# Nanobody mutations against a Nitriliruptor hydrogenase maturation protease

The target is the hydrogenase maturation protease from Nitriliruptor sp., or possibly one domain of it.

Target sequence: MLVIGVGSLLRTDDAVGRVVADRLEALHLDDVEVASVHQLTPELAPSFDRRRLVVIVDAAVDVAQLTVSPIEIDGSGELMTHHLGPAGLLSFAAKLGWRPERAVAVRIPVRDLEVGTELSGEGAGLVEQALTEVRALLHSLR

Starting nanobody, numbered sequentially rather than by an antibody scheme: QVQLQESGGGLVQAGGSLRLSCAASGNTSILKVMGWYRQAPGKEREFVAAIIRSGRTGYADSVKGRFTISRDNAKNTVYLQMNSLKPEDTAVYYCASGSNDYWGQGTQVTVSS

Every structure and binding outcome here comes from computation, not experiment.

## I52L

Status of I52L: predicted affinity improves over the parent sequence, which is the starting nanobody. In the binder's CDR2, I52 only grazes target E33, S47 and R51, whereas leucine settles against target S47. The two side chains are the same size, so the gain probably comes from shape, with leucine branching farther from the backbone. I52L is carried forward.

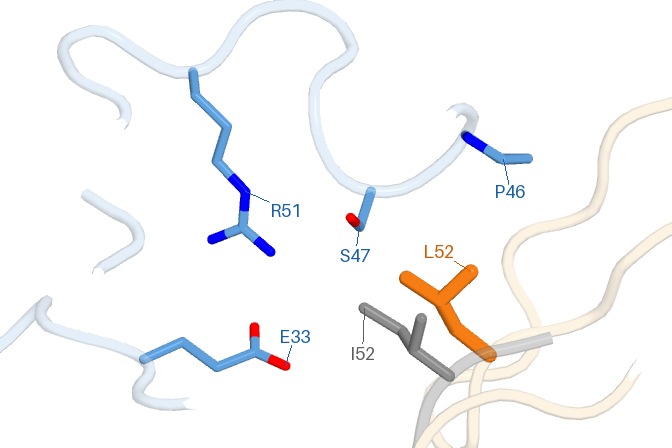
I52L, with the old side chain in gray, the new one in orange, and target E33, P46, S47 and R51 in blue. Dashes in these pictures mark polar contacts in a single prediction; the discussion ignores those that don't recur across predictions.

## L52G

If L52G is tested, it is expected to come out far behind the parent sequence. Glycine removes the side chain that rests on target S47, and the mutant has no reliable modelled position on the target. Lost packing and a more flexible CDR2 are both plausible causes.

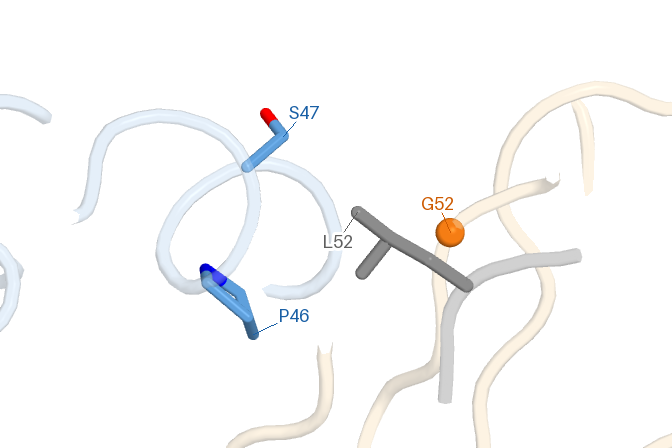
L52G beside target P46 and S47.

## D101L

The binder bearing D101L is predicted to engage the target much less tightly than the parent sequence does. D101, in CDR3, only brushes target H38 and Q39, yet the leucine mutant cannot be placed with confidence. Such light contacts do not explain so large a loss, though the aspartate may help to shape its own loop.

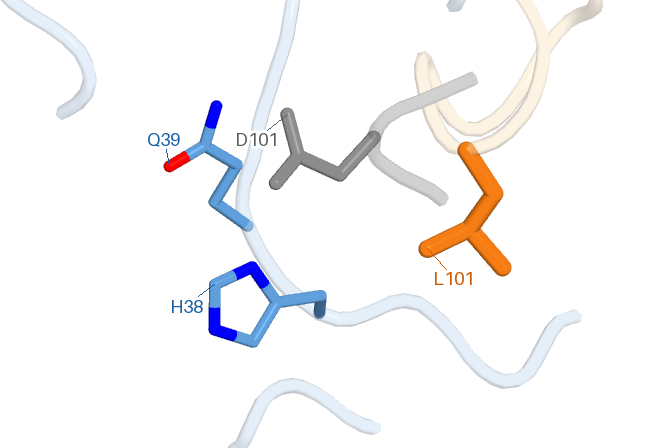
D101L with target H38 and Q39.

## V33R

Status of V33R: predicted affinity falls far below that of the parent sequence. The CDR1 valine lies against target E43 and L44, and with arginine no dependable complex emerges. A positive charge might seem a good partner for target E43, but the long side chain probably does not fit the space that valine occupies.

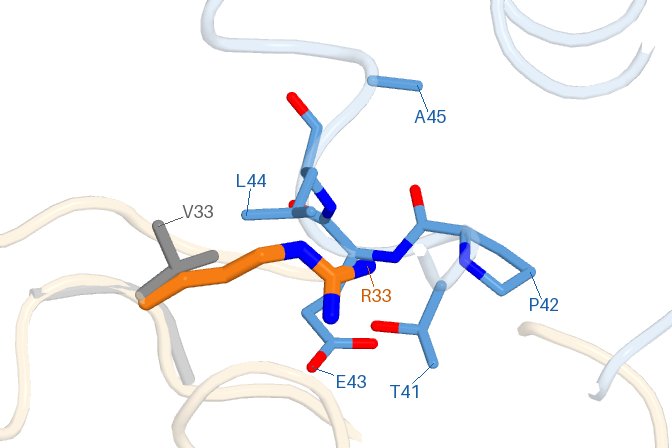
V33R laid onto the parent's pose, with target T41, P42, E43, L44 and A45.

## S99P

In a test, S99P is expected to trail the parent sequence by a wide margin. S99, in CDR3, sits against target V37 and L44. Its backbone hydrogen-bonds to the backbone of target H38 and Q39, and also to target T41 and E43. The proline mutant has no convincing bound arrangement. Proline lacks an amide hydrogen and restricts backbone angles, either of which could disrupt this network.

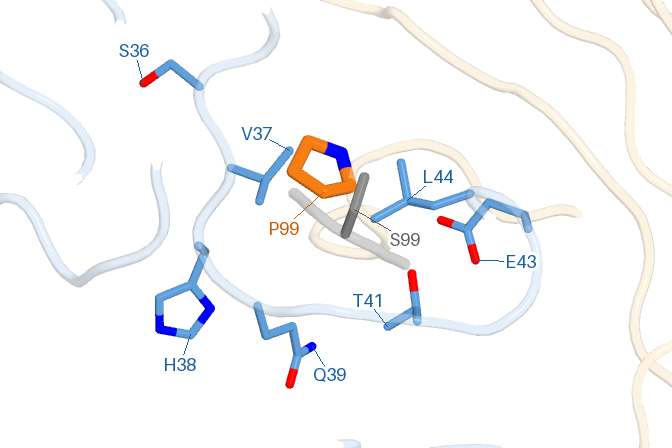
S99P overlaid on the parent's pose, among target V37, H38, Q39, T41, E43 and L44.

## V33W

With V33W, the modelled binder holds the target far less tightly than the parent sequence does. Valine's contacts with target E43 and L44 give way to an uncertain placement of the whole binder. Tryptophan is largely nonpolar and still fares badly, as arginine does, which suggests that bulk is their shared problem.

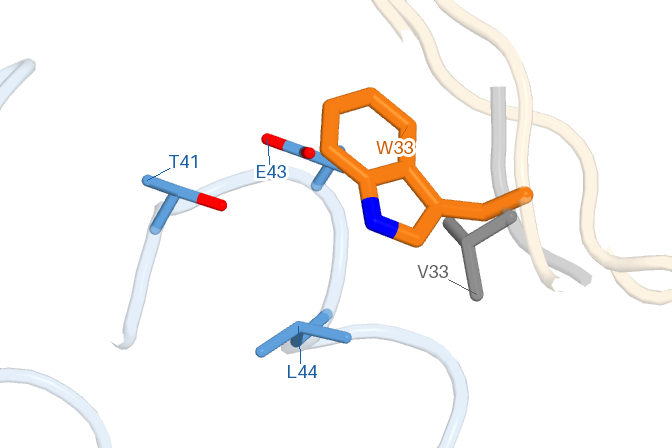
V33W superimposed on the parent's pose, near target T41, E43 and L44.

## G35K

Status of G35K: computed affinity drops sharply from that of the parent sequence. G35, at the end of CDR1, makes only marginal contact with target E43, and the lysine mutant finds no clear binding position. The glycine may matter for the room it leaves, which a lysine would fill despite its complementary charge.

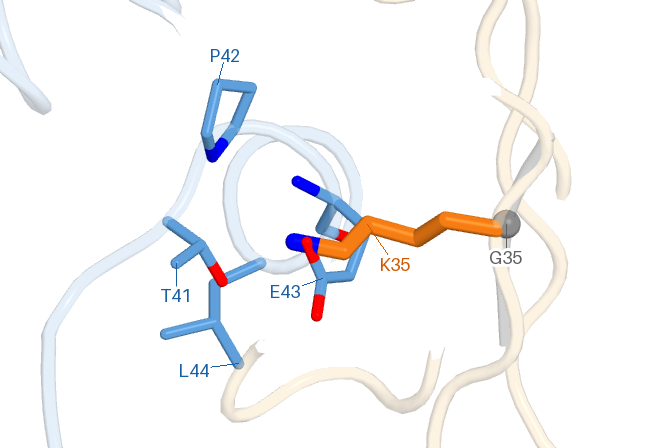
G35K laid onto the parent's pose, with target T41, P42, E43 and L44.

## L52F

If L52F is tested, it is predicted to come out ahead of the parent sequence. Leucine rests only on target S47, while phenylalanine also reaches target L44 and P46. The broad ring probably covers this largely nonpolar helical patch more completely.

Elsewhere, binder D61 gains contact with target L96, and binder A50 loses contact with target P46. Binder R56 gives up a hydrogen bond to the backbone of target D49 and lies near the like-charged target R51. The added packing appears to outweigh these costs, and F52 enters the parent sequence.

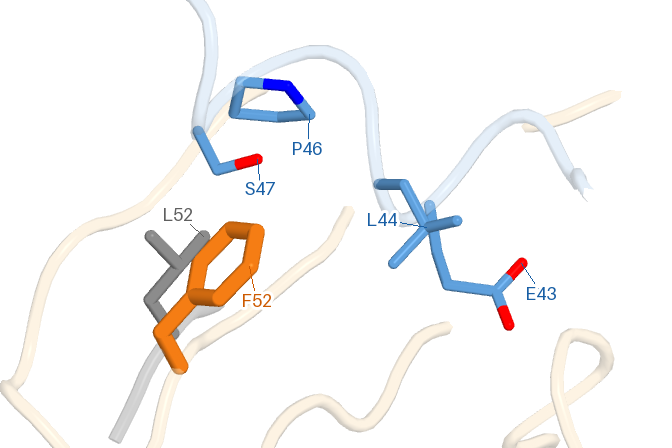
L52F alongside target E43, L44, P46 and S47.

## G98R

The binder bearing G98R is expected to bind far more weakly than the parent sequence. In CDR3, G98 hydrogen-bonds through its backbone to target Q39 and E43, while the arginine mutant yields no trustworthy complex. Glycine probably allows a close approach or a backbone conformation that a large side chain prevents.

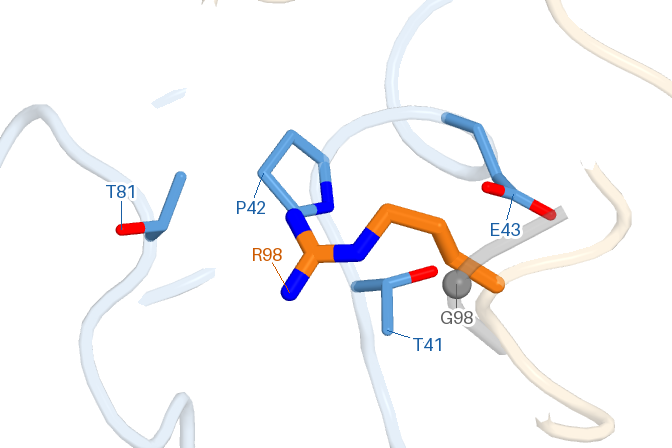
G98R with target T41, P42, E43 and T81.

## S99V

Status of S99V: modelled affinity rises above that of the parent sequence. Valine keeps serine's backbone hydrogen bonds to target H38, Q39, T41 and E43. It also preserves the packing against target V37 and L44 and extends it to E43, although binder K32 loses a hydrogen bond to the backbone of target V34.

Unlike proline, valine adds nonpolar surface while retaining the amide hydrogen, which may explain their different outcomes. The parent sequence now carries F52 and V99.

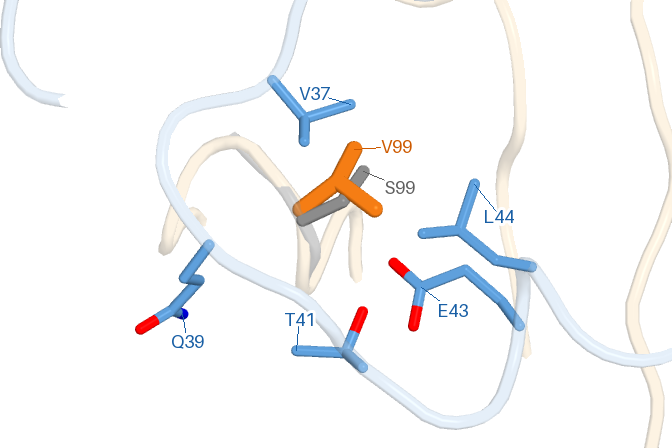
S99V among target V37, Q39, T41, E43 and L44.

## F52I

If tested, F52I is expected to fall well behind the parent sequence. It removes the ring that spans target L44, P46 and S47, and the binder's placement becomes unreliable. Isoleucine probably cannot cover the same patch. The starting nanobody does form a modelled complex with I52 and S99, however, so the lost contacts may not be the whole explanation.

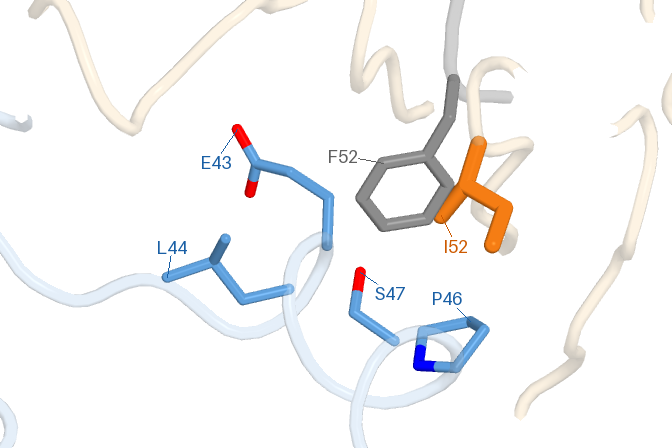
F52I next to target E43, L44, P46 and S47.

## S97L

The S97L mutant is predicted to grip the target much less tightly than the parent sequence does. S97, in CDR3, lies just within reach of target E43, and leucine leaves the binder without a well-defined position. As with binder G35, a light contact need not mean spare room, and the larger residue may crowd the interface.

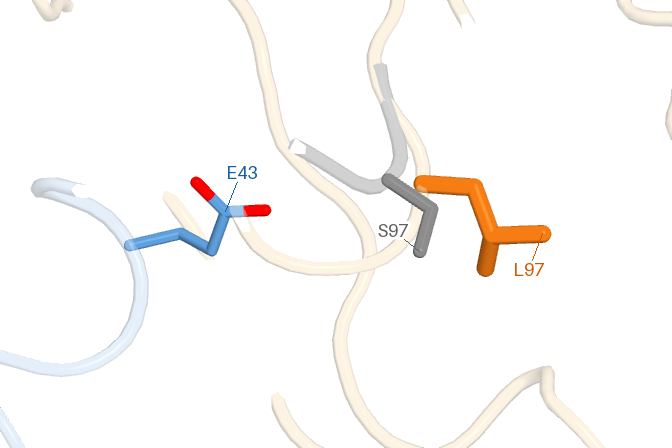
S97L overlaid on the parent's pose, beside target E43.

## F52N

Status of F52N: predicted affinity is greatly diminished versus the parent sequence. Asparagine only skims target E33 and S47, in place of the ring's packing against L44, P46 and S47. Binder A50 regains target P46, but binder D61 loses target L96. A short, polar side chain seems a poor match for this patch.

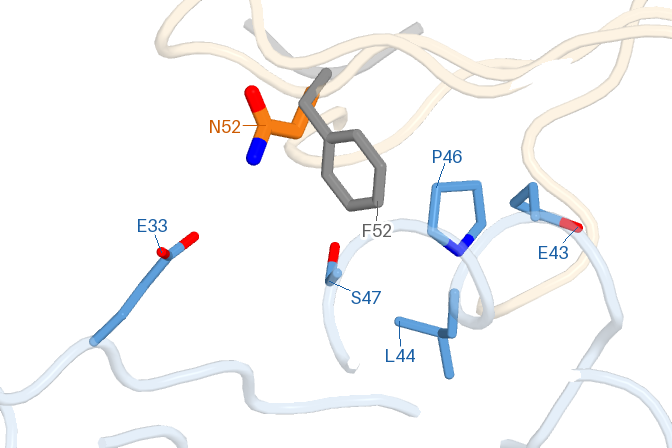
F52N with target E33, E43, L44, P46 and S47.

## R56G

A test of R56G is expected to put it far behind the parent sequence. R56, in CDR2, leans on target S47 while lying close to the positively charged target R51. Glycine makes no lasting contact, the binder shifts, and its F52 loses contact with target L44. The arginine apparently contributes more through packing and positioning than it costs in repulsion, though glycine's flexibility could also be to blame.

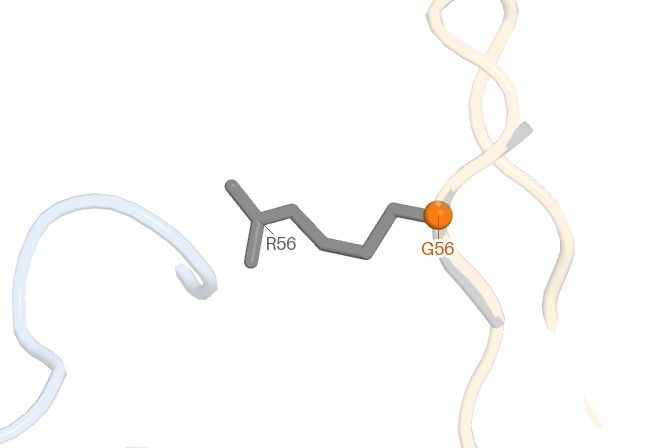
R56G, with the parent binder laid onto the mutant's pose and no target residue close enough to draw.

## F52Q

The binder bearing F52Q is computed to engage the target less tightly than the parent sequence does. Glutamine trades the ring's contacts with target L44, P46 and S47 for glancing ones with E33 and S47. Binder Y37 also loses its hydrogen bond to the backbone of target E43. An amide again seems unable to replace the ring, although the contacts do not explain why the loss is milder than with asparagine.

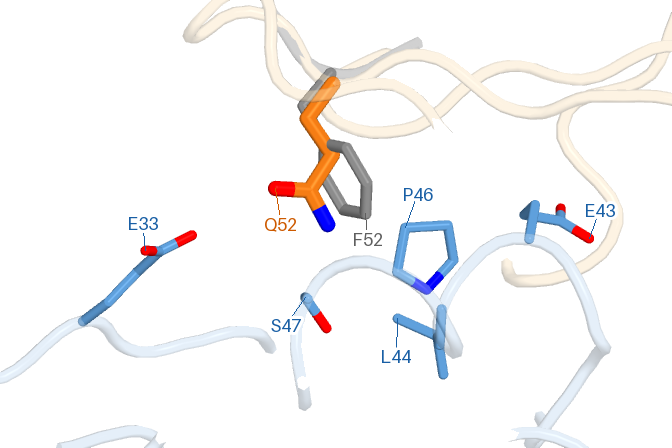
F52Q near target E33, E43, L44, P46 and S47.

## A50L

Status of A50L: expected affinity is far lower than for the parent sequence. The small CDR2 alanine fits against target E43, whereas the leucine mutant has no credible bound position. Both residues are nonpolar, so crowding is the likelier cause.

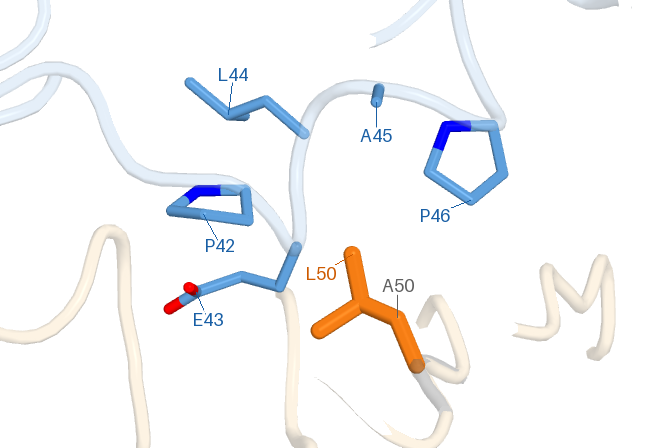
A50L superimposed on the parent's pose, with target P42, E43, L44, A45 and P46.

## K32R

If K32R is tested, it is predicted to come out a long way behind the parent sequence. K32, in CDR1, forms a salt bridge with target E25. Arginine keeps the charge, yet the mutant cannot be reliably positioned. Its longer side chain and flat guanidinium group may not suit the local geometry, but the contacts do not account for the size of the drop.

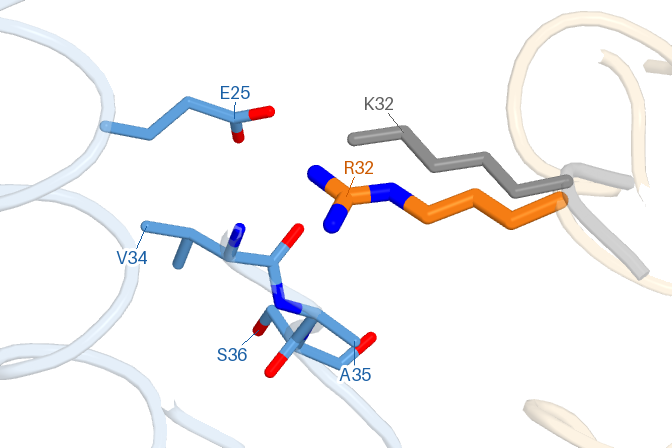
K32R laid onto the parent's pose, with target E25, V34, A35 and S36.

## I52F with S99V

The best design carries I52F, reached by way of leucine, and S99V. It is predicted to bind far better than the starting nanobody, with moderate confidence in the modelled interface.

Final sequence: QVQLQESGGGLVQAGGSLRLSCAASGNTSILKVMGWYRQAPGKEREFVAAIFRSGRTGYADSVKGRFTISRDNAKNTVYLQMNSLKPEDTAVYYCASGVNDYWGQGTQVTVSS

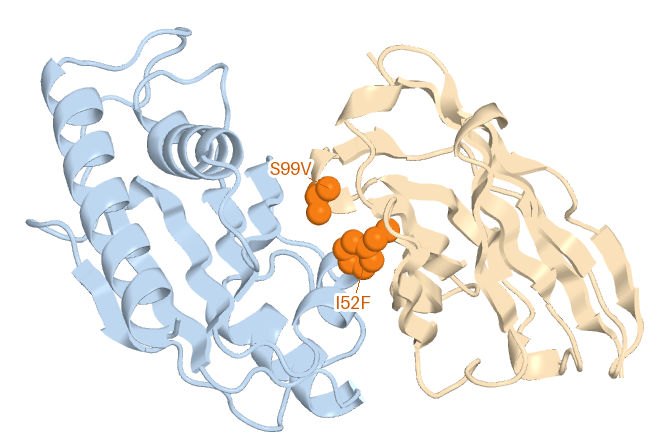
The final complex, with the target in pale blue, the binder in pale orange, and the I52F and S99V side chains as orange spheres.

The predictions favor a binder that fits closely around the target's stretch from V37 to S47, especially E43. Binder position 52 does best with phenylalanine, whose ring covers target L44, P46 and S47; the aliphatic residues, amides and glycine tried there all do worse. In CDR3, the favored pair is glycine at 98 and a compact nonpolar valine at 99, with both backbones available for hydrogen bonding.

Framework aromatics also carry the modelled interface, although no mutant probes them. Binder Y37 rests on target P42 and hydrogen-bonds to target E43, while binder F47 contacts target P42, E43, F92 and W98. Binder D61 adds a contact with target L96. The predictions also favor keeping binder K32 for its salt bridge to target E25, binder R56 against target S47, and binder D101 despite its faint contacts.

They disfavor proline at binder position 99 and added bulk at binder V33, G35, A50, S97 and G98. These small residues surround target E43, and every larger replacement tried brings a large predicted loss, even when its charge complements the glutamate.